# Minibinder variants against a Bacteroidales nuclease domain

The target is a Phage-Barnase-EndoU-ColicinE5/D-RelE like nuclease 2 domain-containing protein from Bacteroidales.

Target sequence: MPLNLIKTYNSLLELDAFDEEERNASLMGIFKRDFVDSGNYFRQKKVLPTLSQGKNTLSIFFNHLITMEDRLHRERIYDRNRAVRLHWIKYHLEERQPEHLQVFSVKDKVAIRTYLYDVQESYVIVLEPRGDNRYYLLTAYYLLGRNRYKIEHKLKRRLAKVY

Starting binder: MDKRLLELFLDVVDKYDDDDTEIDVILEDDEFKKEFIKKLIKELNVSTTTAKEFLEEVKEFFKKLKEEEEKEKKQ

In silico complex, binder last:
């Protein structure tokens, strides 16, 4: 539906009236605009999708952005909360309302992760900084209330520098 | 719930979690449960039986939060 192409932060995409084919077509339009037809930058560093080495890596990335892992069934399933906010990723990478974000880095296991945490809207973007002036976009998700404890705990152990 | 218990739980979650997994799913993972129990015994100097009781307290805390969130959705 063309109305979704004019939605901005913090409106949600309207997907509920669509069947699966119409829904995916509308989301693909947003994905093409934001991730295919333009580049993404966060603080002047290029943001790349986290891709496997295989072909069709953009379609795998698209699917990853609108699904979540169902560990009980060992598969990814459509996640409405991610899908209706797909256009928020680029908006926040551009820091158009930086007052809505807490931006911080932590060391998780052996890697540094950088978080863009939209506190008011309960939305998180996770980047992996690379030493060659780039980020990989690892994931982006809506925080269910219980999972707020996870991100708030990471915030307490933030590094002094945003990487 | 005791703040120290919650902090110890979240410390273990940070080592275990890949950001996509819900807390209630993490709490049912056998490897997570073993690591959390081990952490509790070490940090709180308690028996295995007591550590297992603390694990059940954490599970109950997040179960109640989930139930409250579901009630608010249905109003």
């Amino acid at each position: 539906m063309p109305l979704n192409l004019i939605k901005t932060y913090n409106s949600l995409l309207e997907l509920d009236a669509f069947d699966e084919e119409e829904r995916n077509a509308s989301l693909m339009g947003i994905f093409k605009r934001d991730f295919v037809d333009s580049g993404n930058y966060f603080r002047q560093k290029k943001v790349l999708p986290t891709l496997s080495q295989g072909k069709n890596t953009l379609s795998i990335f698209f699917n990853h952005l609108i699904t979540m892992e169902d560990r009980l069934h060992r598969e990814r399933i459509y996640d409405r909360n991610r899908a209706v906010r797909l256009h928020w990723i680029k908006y926040h990478l551009e820091e158009r309302q930086p007052e809505h974000l807490q931006v911080f880095s932590v060391k998780d296991k052996v890697a540094i992760r950088t978080y863009l945490y939209d506190v008011q809207e309960s939305y998180v973007i996770v980047l992996e900084p690379r030493g060659d002036n780039r980020y990989y976009l690892l994931t982006a998700y809506y925080l269910l209330g219980r999972n707020r404890y996870k991100i708030e705990h990471k915030l307490k152990r933030r590094l002094a520098k945003v990487y | 719930m005791d703040k120290r218990l919650l902090e110890l739980f979240l410390d273990v979650v940070d080592k275990y979690d890949d950001d996509d997994t819900e807390i209630d799913v993490i709490l049912e993972d056998d490897e997570f449960k073993k690591e959390f129990i081990k952490k509790l015994i070490k940090e709180l100097n308690v028996s295995t039986t007591t550590a297992k009781e603390f694990l059940e307290e954490v599970k109950e805390f997040f179960k109640k939060l989930k139930e409250e969130e579901e009630k608010e959705k249905k109003q």

All structures here are computed, and the effect of each mutation is inferred from those predictions rather than measured.

## The central loop and its flanking helices

The first variant, E22N, changes the loop leading into the binder's second helix, where Glu22 rests against the target's Leu144 and forms a salt bridge with Arg146. It is predicted to bind better and becomes the running best. Asn22 hydrogen bonds to target Asn147, while binder Ile23 and Asp24 gain contact with Arg146 and binder Asp19 with Val126. The shorter, neutral amide may let the loop and its neighbors settle against the target.

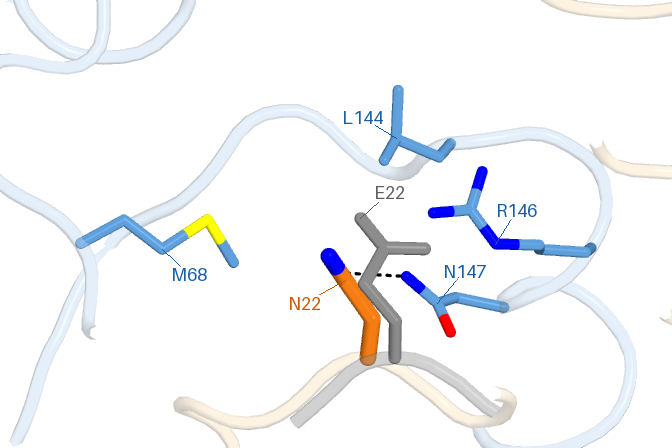
E22N near target Leu144, Arg146 and Asn147, with the old side chain in gray, the new one in orange and target residues in blue. In every panel, a dashed line is a polar contact in that particular model; the text follows the consensus of the predictions, so the two can differ.

L10N alters the binder's first helix, where Leu10 lies against the target's Tyr149 and His153. The variant scores far below the running best and is dropped. Asn10 still reaches His153 but loses Tyr149, suggesting that a small polar group cannot replace leucine's hydrophobic cover of the tyrosine ring.

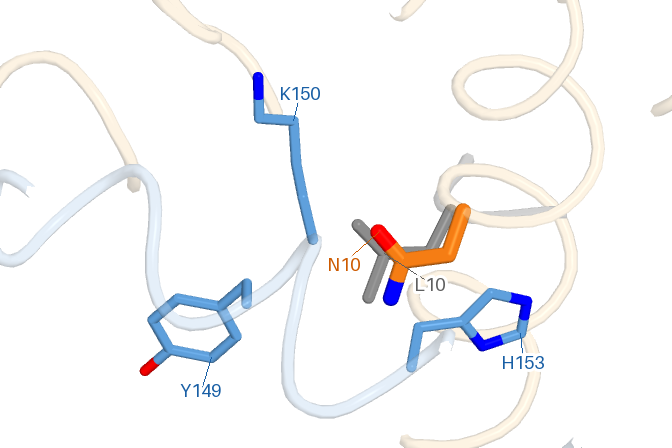
L10N with target Tyr149, Lys150 and His153.

Ile23 opens the binder's second helix, touching target Arg146 and Lys150 and hydrogen bonding to Asn147 through its backbone. With I23V, predicted binding is about the same, so isoleucine stays. Valine loses Lys150 but keeps the other interactions, and the missing methyl group appears to matter little.

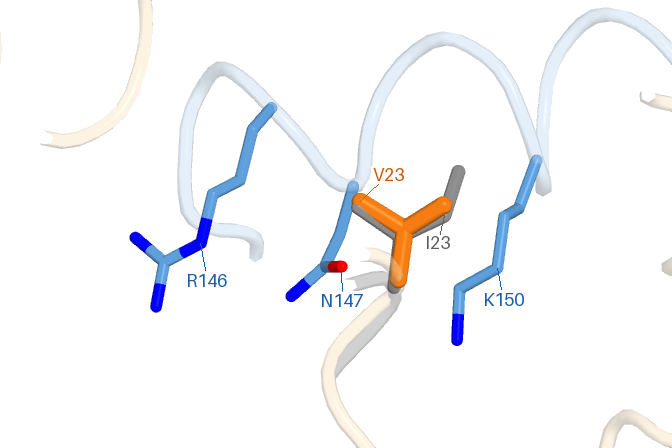
I23V beside target Arg146, Asn147 and Lys150.

D19Q replaces a binder loop aspartate that pairs with the target's Arg113, hydrogen bonds to Tyr115 and Tyr141, touches Val126 and sits near the like charge of Asp108. The variant scores level with the running best and is not kept. Gln19 gives up this network and only grazes target Glu69 and Lys150. Relief from Asp108 might offset some of the loss, but the contacts do not really explain the tolerance.

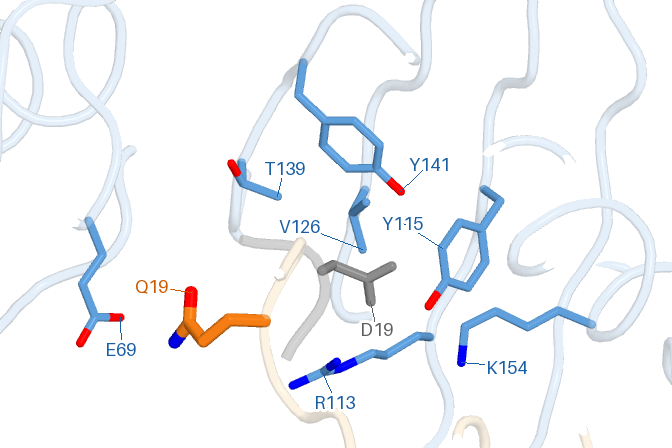
D19Q among target Glu69, Arg113, Tyr115, Val126, Tyr141 and Lys154.

On the binder's first helix, D11T changes an aspartate that hydrogen bonds to target His153. Affinity is expected to stay much the same, and the running best stands. Thr11 hardly reaches the histidine, but binder Asp14 picks up a hydrogen bond to it, which may compensate.

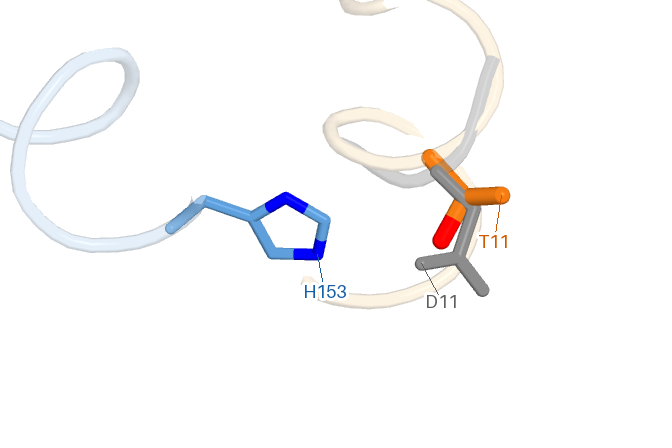
D11T next to target His153.

## The surface around target Arg146 and Tyr149

F62D puts an acid in the binder's fourth helix, where Phe62 leans on the target's Tyr149. It is expected to hurt badly and is discarded. Asp62 forms a salt bridge with target Arg146 but leaves Tyr149, and binder Glu69 loses its close fit against Arg146. An extra charge pair seems a poor trade for the aromatic contact.

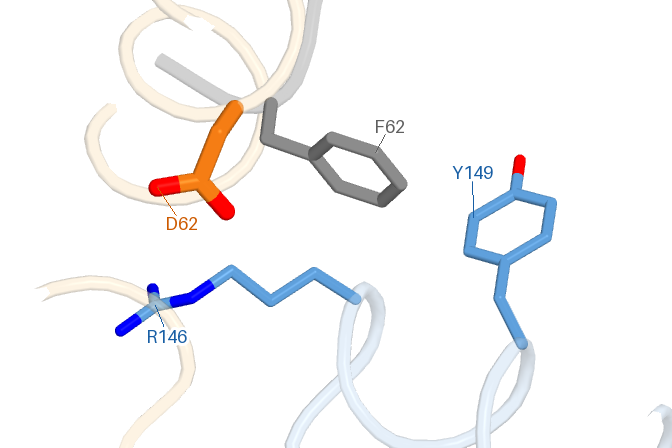
F62D with target Arg146 and Tyr149.

In the binder's second helix, Asp24 lies along target Arg146 and forms a salt bridge with it. The D24Y variant is predicted to bind far worse, so aspartate stays. Tyr24 touches the target's Gly145 and Arg146 without pairing with the charge. In the binder loop, Asp17 loses its fit against Lys150, and Asp19 loses Val126 and Tyr141. The salt bridge may therefore help position the loop as well.

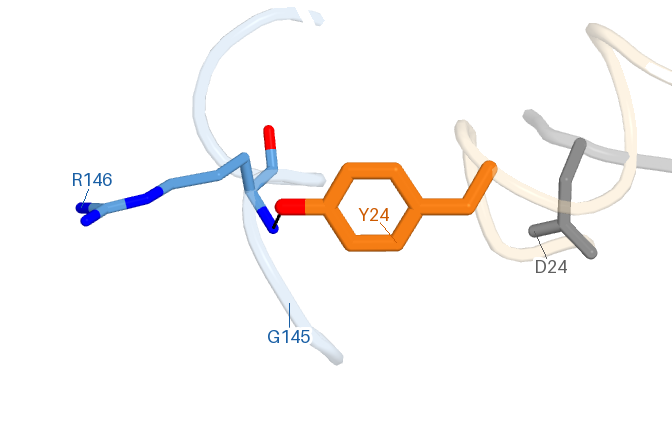
D24Y beside target Gly145 and Arg146.

I23E introduces a charge where binder Ile23 meets target Arg146 and Lys150, with its backbone bonded to Asn147. This mutation is expected to reduce affinity and is not carried forward. The pose shifts: Glu23 lies against Asn147, and its backbone bonds to Arg146 instead. New contacts appear elsewhere, but binder Thr21 loses its backbone bond to Lys150, and binder Asp24 and Leu65 no longer fit against Arg146. Since valine is tolerated, the site probably prefers a branched, nonpolar side chain.

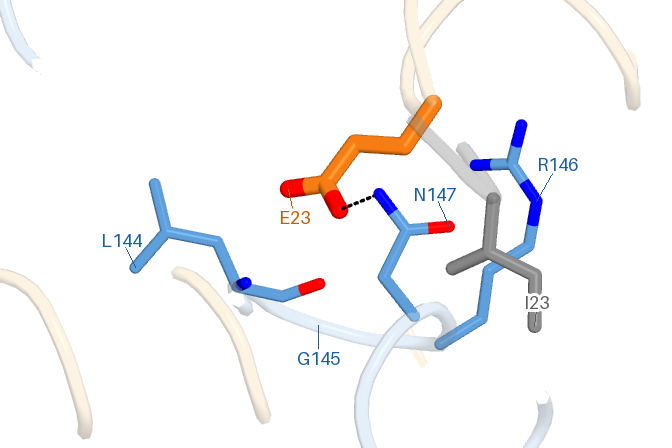
I23E with target Leu144, Gly145, Arg146 and Asn147, the old binder overlaid on the new pose.

## The first helix along target Lys150 to Arg157

V13H enlarges a first-helix binder residue that touches the target's Lys150. Predicted binding hardly changes, and valine is retained. His13 keeps the lysine contact. Binder Thr21 loses its backbone bond to Lys150, while binder Asp18 is no longer close to the like charge of target Glu69, and these effects may cancel.

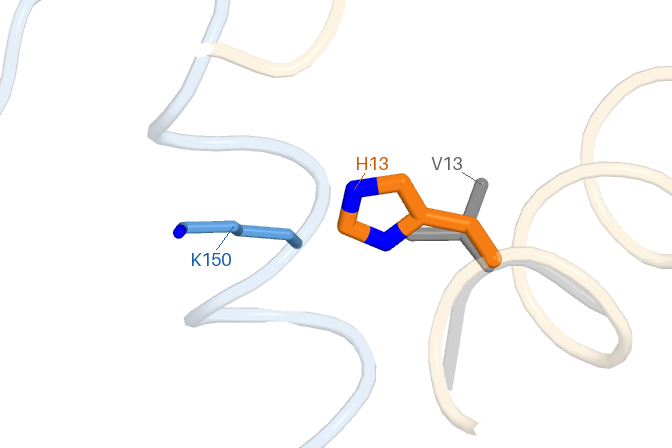
V13H against target Lys150.

Binder Asp14 forms salt bridges with target Lys154 and Arg157, and D14Q removes its charge. The variant scores about even with the running best, which stays in place. Gln14 hydrogen bonds to target His153 instead. Either that bond makes up the difference or the salt bridges contribute little, as is common when water competes for the charges.

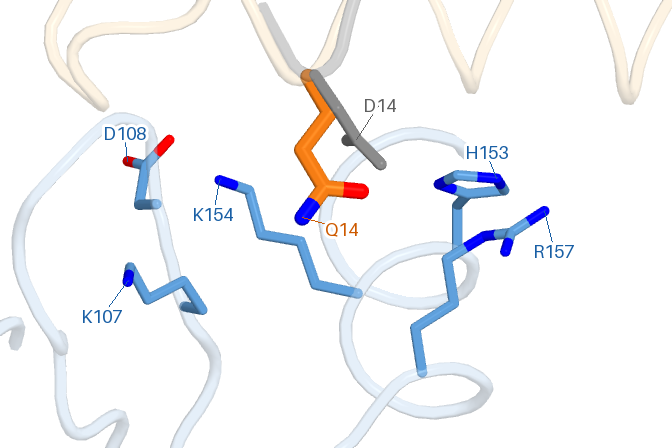
D14Q near target His153, Lys154 and Arg157, with Lys107 and Asp108 also drawn.

## The fourth helix

F62Y adds a hydroxyl to the binder ring that contacts target Tyr149. The mutation is expected to hurt, though less than F62D, and is set aside. Tyr62 keeps Tyr149 and also touches Arg146, so the contacts offer no clear explanation. Both substitutions add polarity, which may be unwelcome here.

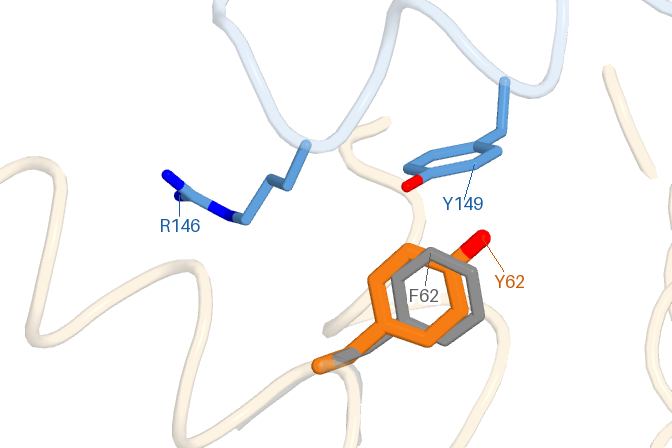
F62Y alongside target Arg146 and Tyr149.

E69D shortens the binder's Glu69, which lies over target Leu144, Gly145 and Arg146, hydrogen bonds to the backbone of the latter two and forms a salt bridge with Arg146. It is expected to enhance affinity and joins E22N in the running best. Asp69 keeps the hydrogen bonds and salt bridge, and binder Lys66 no longer holds its positive charge close to Arg146. Less repulsion could account for the gain, as could a shorter side chain with less flexibility to lose on binding.

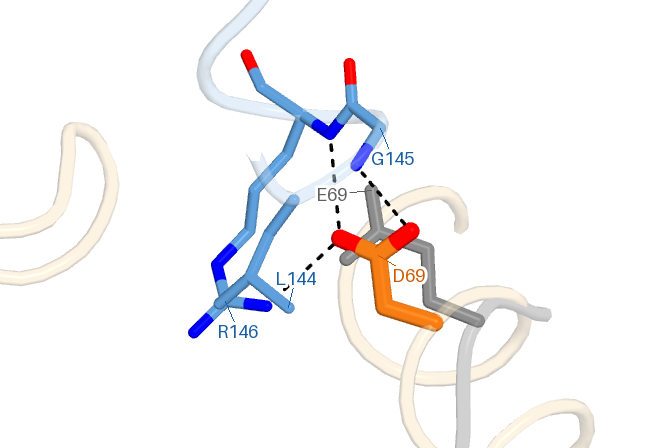
E69D at target Leu144, Gly145 and Arg146.

## The first and second helices and nearby loops

L10N now appears on the background containing Asp69, again replacing the binder leucine that touches target Tyr149 and His153. It is predicted to bind much worse and is dropped. Asn10 contacts only His153, and a new hydrogen bond from binder Asp14 to that histidine does not rescue it. Losing Tyr149 is the likely cause on both backgrounds.

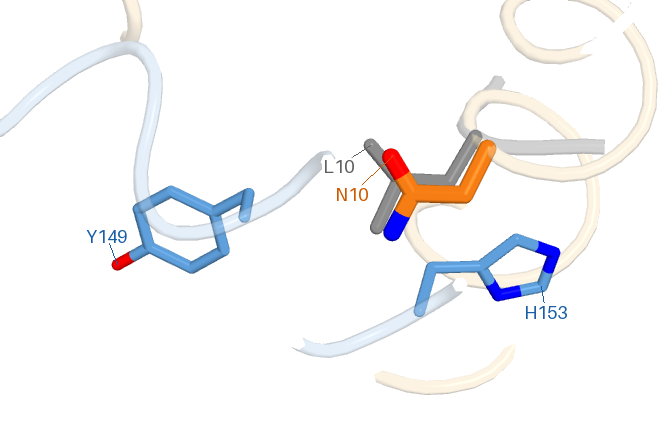
L10N with target Tyr149 and His153.

D24A trims away the binder carboxylate that pairs with target Arg146. This variant scores far below the running best, so Asp24 remains. Alanine scarcely reaches the arginine, and in the binder loop Asp17 loses Lys150 and Lys154 while Asp19 loses its salt bridge to Arg113. With both a small and a bulky replacement predicted to be costly, the missing charge is a likelier explanation than size.

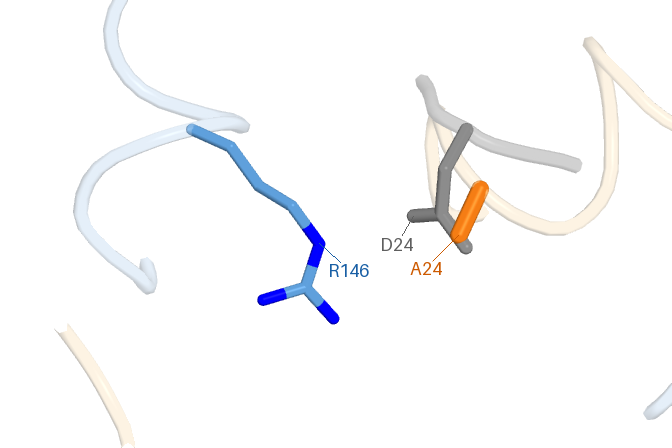
D24A facing target Arg146.

Binder Asp29, in a loop after the second helix, only brushes the target's Arg71. Lengthening it with D29E is expected to make little difference, and the mutation is not adopted. Glu29 does form a salt bridge with Arg71, but a flexible pair at the edge of the interface probably adds little.

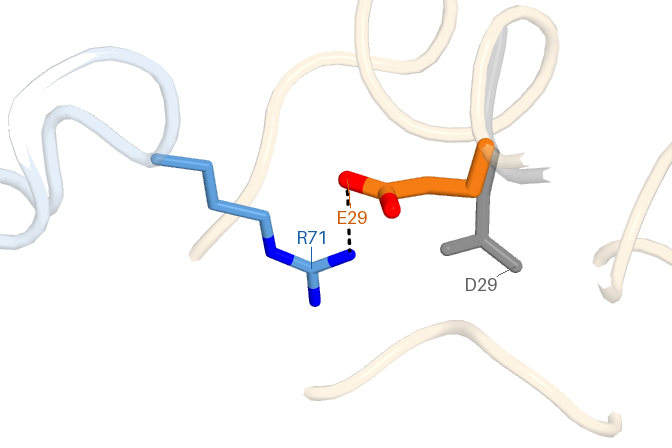
D29E near target Arg71.

N22V places a nonpolar residue in the binder loop, where Asn22 touches target Arg146 and hydrogen bonds to Asn147. It is expected to reduce affinity sharply, leaving the running best unchanged. Val22 contacts only Leu144. Binder Asp20 gains a hydrogen bond to Thr139, but Asp17 loses Lys150 and Lys154, and Asp19 its bond to Tyr141. Neither valine nor the original glutamate bonds to Asn147, which suggests that this link underlies asparagine's advantage.

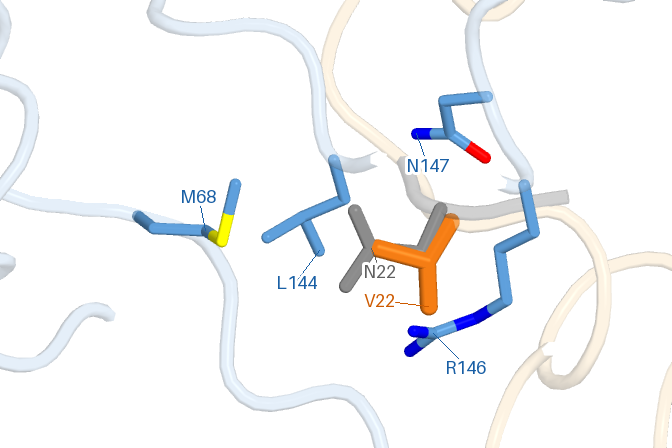
N22V among target Met68, Leu144, Arg146 and Asn147.

## The resulting interface

The best design overall carries E22N and E69D. It is predicted to bind far better than the starting binder, with a confidently modelled interface.

Final binder: MDKRLLELFLDVVDKYDDDDTNIDVILEDDEFKKEFIKKLIKELNVSTTTAKEFLEEVKEFFKKLKEEDEKEKKQ

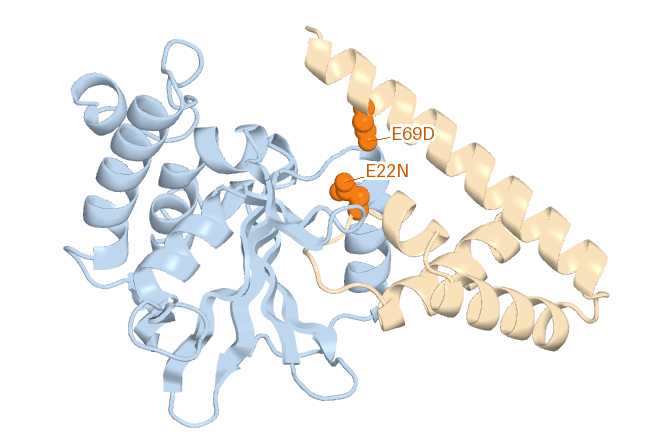
The final complex, with the target in pale blue, the binder in pale orange and the side chains that differ from the start as orange spheres.

## What the target favors

The predictions favor hydrophobic cover for the target's Tyr149, with leucine at binder position 10 and phenylalanine at 62. Binder Leu6, Phe61 and Leu65 share that patch but are untested. Around target Arg146 and Asn147, they favor short polar side chains: Asn22 to bond with Asn147, Asp24 to pair with Arg146, and Asp69 to engage both the arginine and the backbone at Gly145 and Arg146. Binder position 23 suits isoleucine or valine.

Binder positions 11, 13, 14, 19 and 29 each tolerate the mutation tried, even where a salt bridge is gained or lost, so charge pairing alone is a poor guide to predicted affinity. The changes the predictions argue against are added polarity at 10 or 62, an acid at 23, valine at 22 and loss of the carboxylate at 24.